Researcher: The target is an ASCH domain-containing protein from Aspergillaceae: MKSTSDIFMSIKPEHMQNIASGSKNHEYRSYLLPSSIKHIWFYTTSPIKRIEYVARISPGKIPGEVPNDGGIGNAEFNAGLKESKYGYEILALWEVEDAR

The starting minibinder is: MEEEFREIIDLLQAFADYLEEELEKGNEPNKDEAIKKVQNEHPDAPASIRAKVTEIISSFFEYQ

Modeller: All structures and binding changes here are computed, not measured.

Researcher: With the starting binder as the baseline, does F5Y+R6K+F15Y reduce affinity? Its Phe5 packs against target Trp41, Val54 and Val96, Arg6 grazes Val96 and Glu97, and Phe15 meets Phe8.

Modeller: Yes, predicted affinity falls sharply. Tyr5 keeps only target Trp41, while Lys6 and Tyr15 make no lasting contact. The added hydroxyls may suit these nonpolar surfaces poorly.

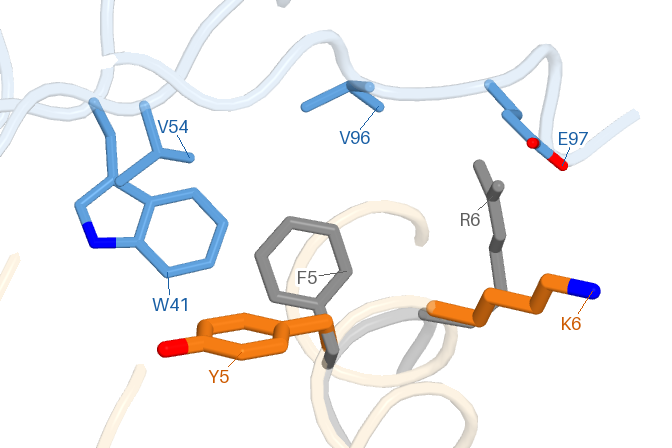
F5Y+R6K near target Trp41, Val54, Val96 and Glu97, with old side chains gray, new ones orange and target residues blue. The close-ups each come from a single predicted structure, whose polar contacts are dashed; the text follows the consensus of the predictions, so the two can differ.

Researcher: Binder Phe60 rests on target Phe8, and Tyr63 on Ile7, Leu33 and Pro34. After F60E+Y63M, is binding more or less avid?

Modeller: Much less, in the prediction. Glu60 only brushes target Phe8, and Met63 settles on Tyr31 and Leu33. Losing both rings probably leaves this hydrophobic patch poorly covered.

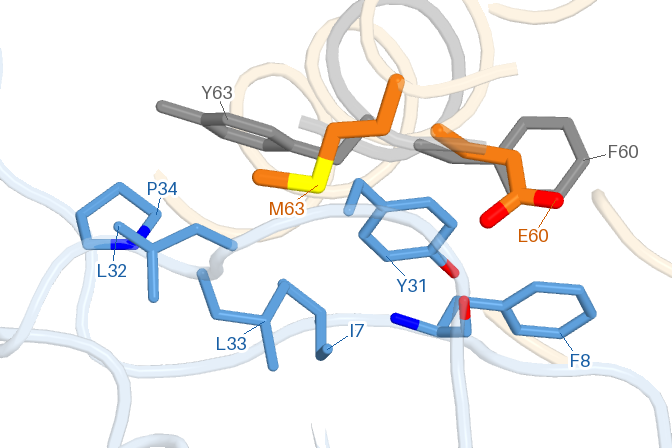
F60E+Y63M near target Ile7, Phe8, Tyr31, Leu33 and Pro34.

Researcher: What does E20R+K52R+F60W do? Binder Glu20 packs and hydrogen-bonds with target Tyr43, Lys52 forms a salt bridge with Asp6, and Phe60 touches Phe8.

Modeller: It greatly weakens modelled binding. The hydrogen bond, bridge and ring contact survive, but Arg20 sits near target Lys49, suggesting repulsion. Binder Leu19 also loses target Phe8.

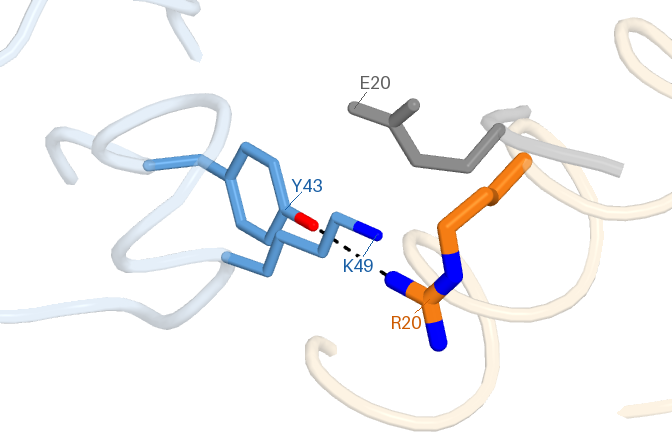
E20R near target Tyr43 and Lys49.

Researcher: Is F60W+Y63K a gain in affinity? It replaces the binder's rings on target Phe8 and on Ile7, Leu33 and Pro34.

Modeller: No, predicted affinity declines. Trp60 retains target Phe8, but Lys63 reaches only Tyr31. A new salt bridge from binder Glu24 to target Lys49 apparently cannot offset the lost packing.

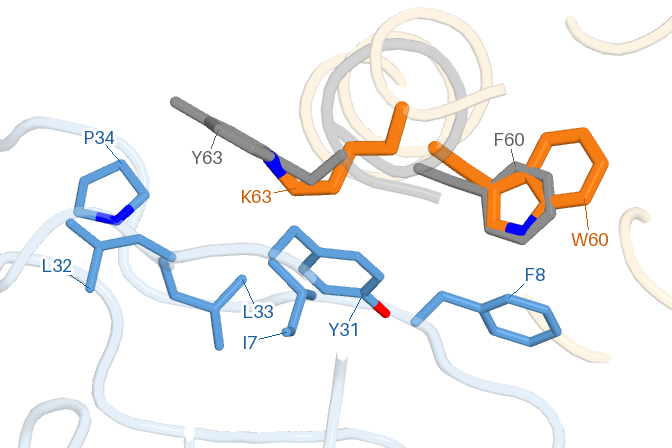
F60W+Y63K near target Ile7, Phe8, Tyr31, Leu33 and Pro34.

Researcher: Binder Ile9 contacts target Trp41, Ile51 and Val96, and Leu19 contacts Phe8. If I introduce I9K+L19Q, does binding go down?

Modeller: No, it is predicted to hold about steady, and the baseline stays. Gln19 lets go, but Lys9 packs on target Ile51 and Val96 and pairs with Asp98, perhaps compensating.

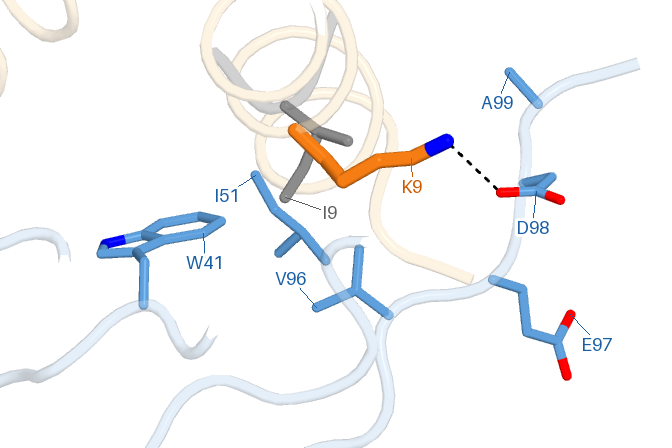
I9K near target Trp41, Ile51, Val96 and Asp98.

Researcher: Does L11M+E55R reduce affinity? Binder Leu11 has no stable target contact, and Glu55 just grazes target Thr4.

Modeller: No, computed affinity increases, making this the baseline. Arg55 packs against target Thr4, while Met11 stays off the interface. Binder Leu12 gains target Phe8 as Leu19 loses it, and binder Glu20 bridges to target Lys49. A subtle repositioning may be responsible, but neither edit can be singled out.

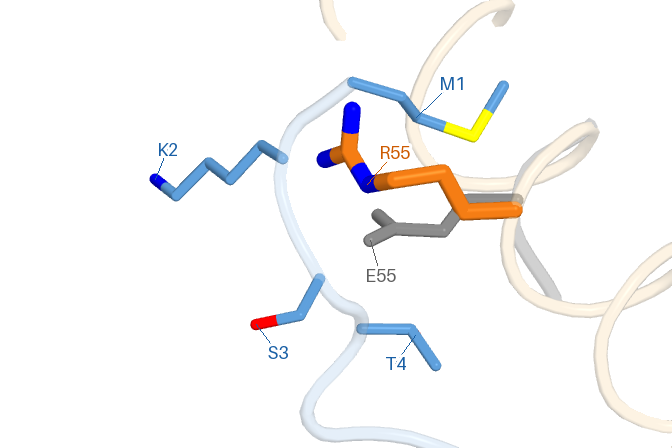
E55R near target Lys2, Ser3 and Thr4.

Researcher: After F5Y+F60L+Y63Q, is binding more or less avid? Binder Phe5 covers target Trp41, Val54 and Val96, Phe60 covers Phe8, and Tyr63 covers Ile7, Tyr31, Leu33 and Pro34.

Modeller: Far less, by prediction. No reliable bound arrangement emerges, so I cannot describe new contacts. Altering three aromatic anchors together may be too disruptive.

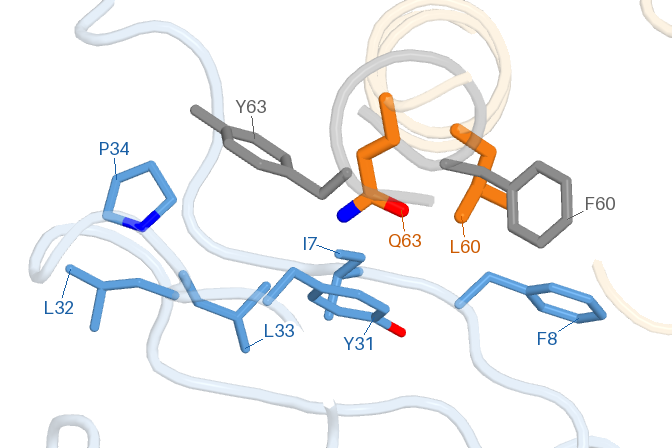
F60L+Y63Q near target Ile7, Phe8, Tyr31, Leu33 and Pro34.

Researcher: What does R6F+I9A+F60Y do? Binder Arg6 hydrogen-bonds to the backbone of target Glu97, Ile9 touches Trp41, Ile51 and Val96, and Phe60 touches Phe8.

Modeller: It strengthens predicted binding and becomes the baseline. Phe6 packs on target Val96 and Arg100, Ala9 largely withdraws, and Tyr60 keeps Phe8. Binder Asp10 gains a salt bridge to target Arg100, and binder Leu19 regains Phe8. The new ring and bridge plausibly help, though the edits share the credit.

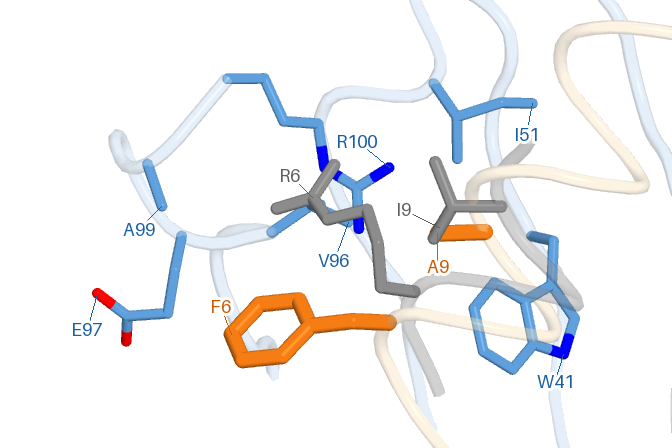
R6F+I9A near target Trp41, Ile51, Val96, Glu97 and Arg100.

Researcher: Is F6R+E20N+N30D a gain in affinity? Binder Phe6 lies on target Val96 and Arg100, Glu20 packs and hydrogen-bonds with Tyr43, and Asn30 has no regular partner.

Modeller: No, it reduces modelled affinity. Arg6 and Asp30 make no steady contact, and Asn20 keeps only the hydrogen bond. Binder Asp10 loses target Arg100, so Phe6 may help position that arginine.

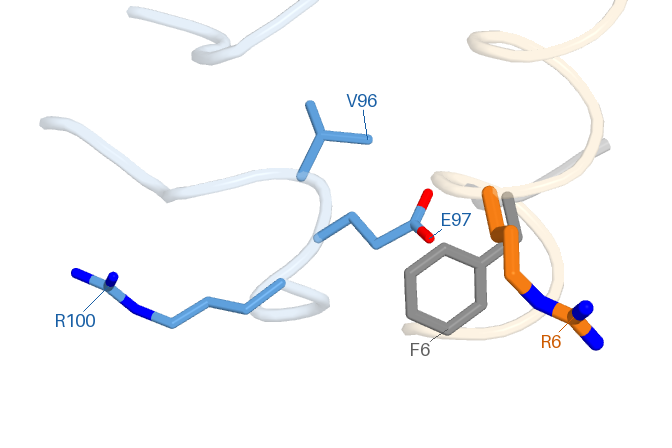
F6R near target Val96, Glu97 and Arg100.

Researcher: If I introduce E20N+E41K, does binding go down? Binder Glu20 sits against target Tyr43, and binder Glu41 is off the interface.

Modeller: Yes, the prediction is a drop. Lys41 stays clear, and Asn20 hydrogen-bonds to target Tyr43 without packing on it. The shorter, uncharged side chain is the likelier cause.

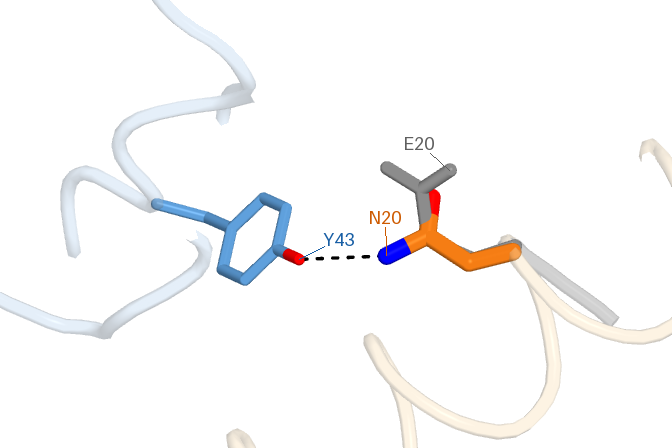
E20N near target Tyr43.

Researcher: Does D10R+S59P+Q64W reduce affinity? Binder Asp10 pairs with target Arg100, Ser59 skims Thr4, and Gln64 skims Tyr31.

Modeller: Yes, predicted affinity plunges. Arg10 touches target Ala99 instead, Pro59 meets Ile7, and Trp64 still only skims Tyr31. The bridge from binder Lys52 to target Asp6 also disappears. Charge reversal probably hurts, and proline may distort the binder's third helix.

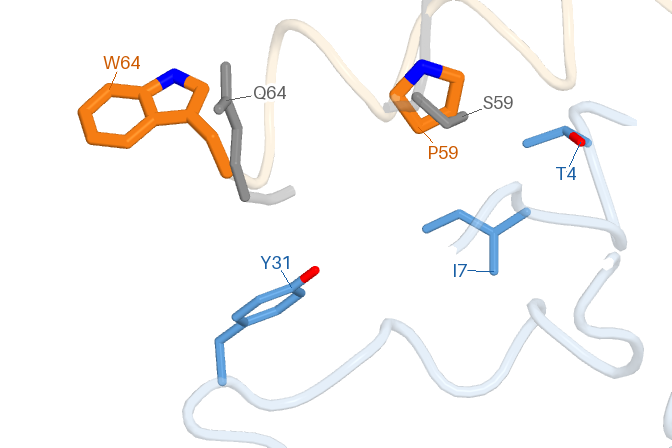
S59P+Q64W near target Thr4, Ile7 and Tyr31.

Researcher: After E20N+K25L, is binding more or less avid? Binder Glu20 engages target Tyr43, while Lys25 has no steady partner.

Modeller: Less avid, the model suggests. Leu25 adds no contact, and Asn20 again keeps the hydrogen bond but loses the packing, strengthening the case against that edit.

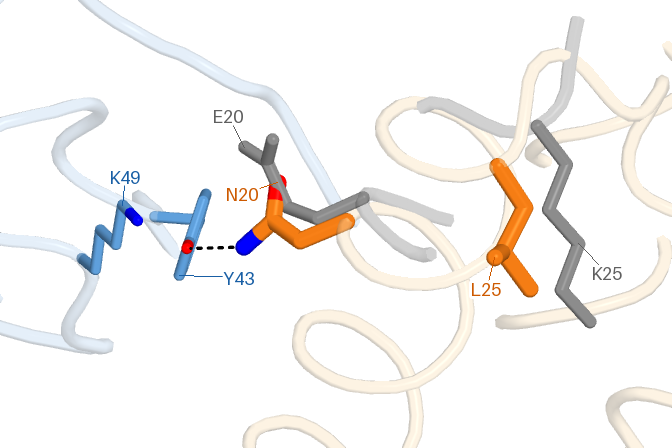
E20N+K25L near target Tyr43 and Lys49.

Researcher: What does L19Y+Y60F do? Binder Leu19 and Tyr60 both pack against target Phe8.

Modeller: It weakens computed binding. Phe60 keeps that contact, but Tyr19 does not. Gln19 lost it too, in a design that held steady, so tyrosine's bulk or the missing hydroxyl at 60 may matter.

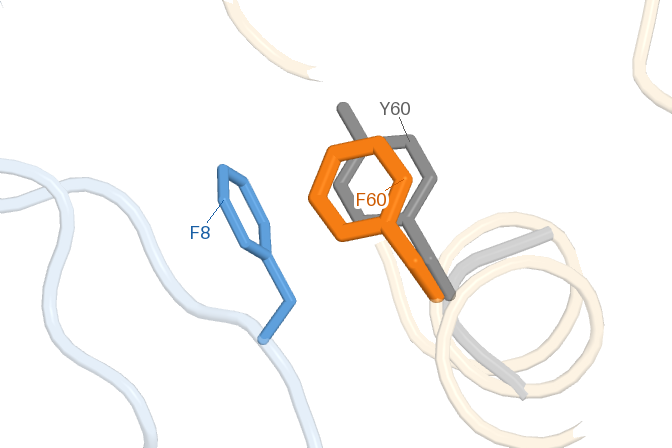
Y60F near target Phe8.

Researcher: Is F6R+E20N+D44G a gain in affinity? Binder Phe6 contacts target Val96 and Arg100, Glu20 contacts Tyr43, and Asp44 is off the interface.

Modeller: No, expected affinity falls. Arg6 merely brushes target Glu97, Ala99 and Arg100, Asn20 keeps just its hydrogen bond, and Gly44 stays clear. Reduced packing is again the likely cost.

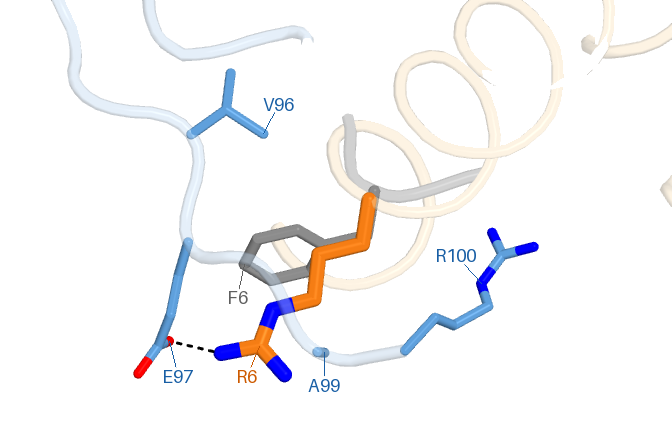
F6R near target Val96, Glu97, Ala99 and Arg100.

Researcher: Binder Ala9 lightly touches target Trp41, Ile51 and Val96, and Ile56 packs on Asp6, Ile7 and Phe8. If I introduce A9Q+I56F, does binding go down?

Modeller: Yes, steeply in the prediction, with no dependable pose. Position 9 accepted a long lysine earlier, so I suspect Phe56 is too bulky against that target strand.

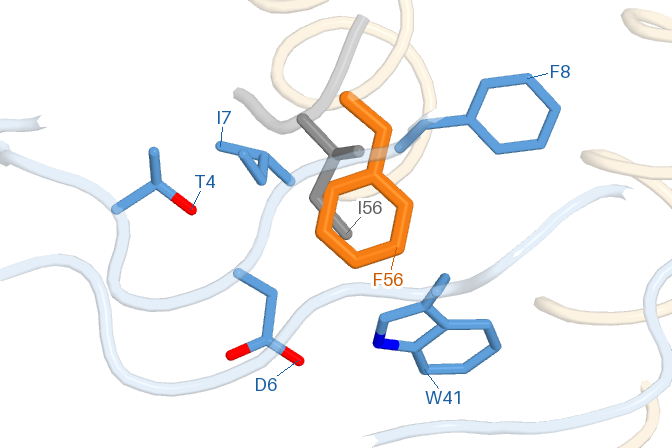
I56F near target Asp6, Ile7 and Phe8.

Researcher: Does F6L+Q13I reduce affinity? Binder Phe6 covers target Val96 and Arg100, and Gln13 hydrogen-bonds to the backbone of Lys49 and Ile51.

Modeller: Yes, modelled affinity decreases. Leu6 touches only target Ala99, and Ile13 packs on Arg50 and Ile51. Isoleucine's side chain cannot hydrogen-bond, which probably leaves those backbone groups unsatisfied.

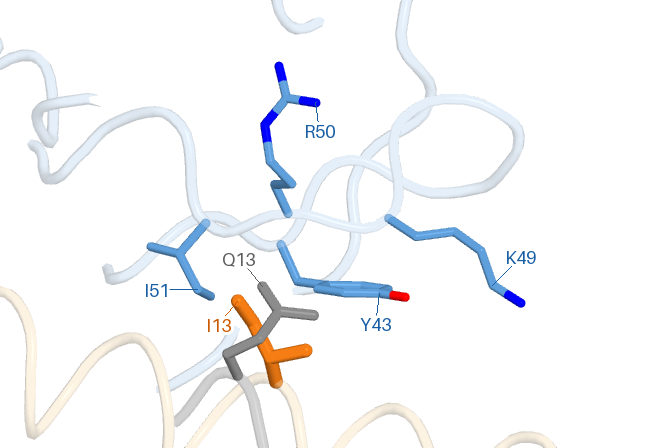
Q13I near target Lys49, Arg50 and Ile51.

Researcher: Binder Phe15 and Tyr60 both contact target Phe8. After F15N+Y60W, is binding more or less avid?

Modeller: Predicted binding is much less avid. Trp60 holds on, but Asn15 hardly reaches target Phe8, and binder Glu20 shifts its packing from target Tyr43 to Lys49. A small polar residue probably breaks up the hydrophobic cluster.

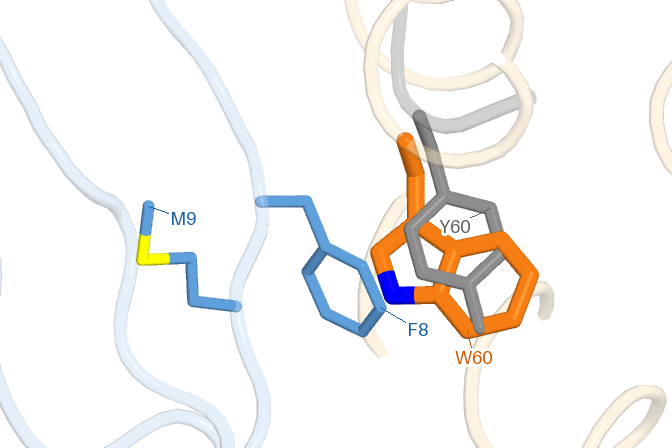
Y60W near target Phe8 and Met9.

Researcher: What does E20N+L23E+T54A do? Of these binder residues, only Glu20 steadily touches the target, at Tyr43.

Modeller: It weakens predicted binding. Glu23 and Ala54 remain clear, and Asn20 again hydrogen-bonds without packing. Every design carrying E20N falls behind, which implicates it, although it never appears alone.

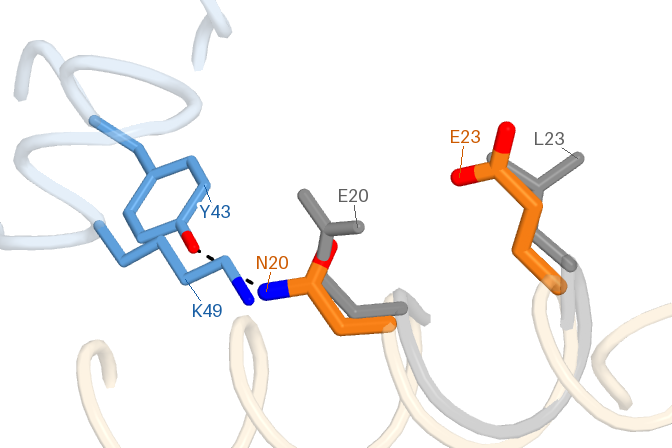
E20N+L23E near target Tyr43 and Lys49.

Researcher: Is F6W+D10T+A16Y a gain in affinity? Binder Phe6 touches target Val96 and Arg100, Asp10 bridges to Arg100, and Ala16 sits against Phe8 and Tyr43.

Modeller: No, computed affinity drops heavily. Trp6 moves to target Asp98 and Ala99, and Thr10 loses the bridge. Tyr16 keeps alanine's partners but may crowd them, since binder Gln13 loses its hydrogen bond to target Lys49.

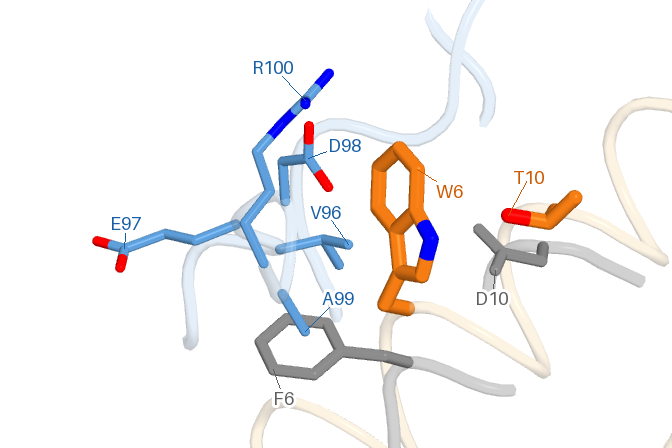
F6W+D10T near target Val96, Asp98, Ala99 and Arg100.

Researcher: Which design is best overall?

Modeller: The one carrying R6F+I9A+L11M+E55R+F60Y. It has a confidently modelled interface and is predicted to bind better than the start: MEEEFFEIADMLQAFADYLEEELEKGNEPNKDEAIKKVQNEHPDAPASIRAKVTRIISSYFEYQ

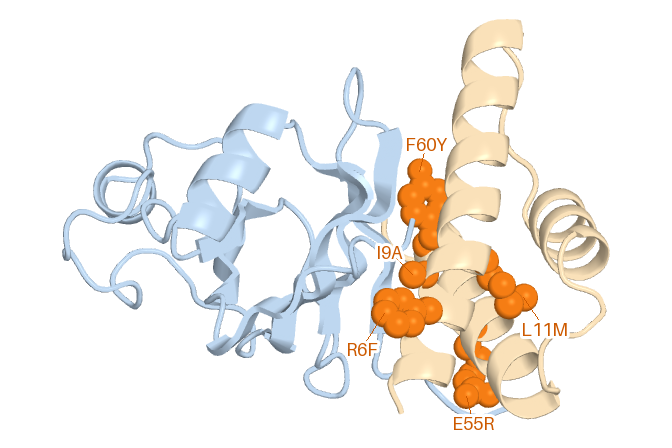
The final complex, with the target pale blue, the binder pale orange and side chains differing from the start as orange spheres.

Researcher: What does this target want from a binder?

Modeller: The predictions favor hydrophobic cover on its strands. Binder Leu12, Phe15, Ala16, Leu19, Ile56 and Tyr60 surround target Phe8, while binder Phe5, Ile8 and Leu12 cover target Trp41. Binder Phe6 suits target Val96 and Arg100, and binder Tyr63 spans target Ile7, Leu33 and Pro34.

They also favor matched polar partners: binder Asp10 for target Arg100, Gln13 for the Lys49 and Ile51 backbone, Glu20 for Tyr43, and Lys52 for Asp6. Binder position 9 looks tolerant.

Because the edits come in combinations, the cautions are inferences. In the binder, avoid more polar residues at 5, 15 and 63, extra bulk at 16 and 56, tryptophan at 60, proline in the third helix, and losing the acids at 10 and 20.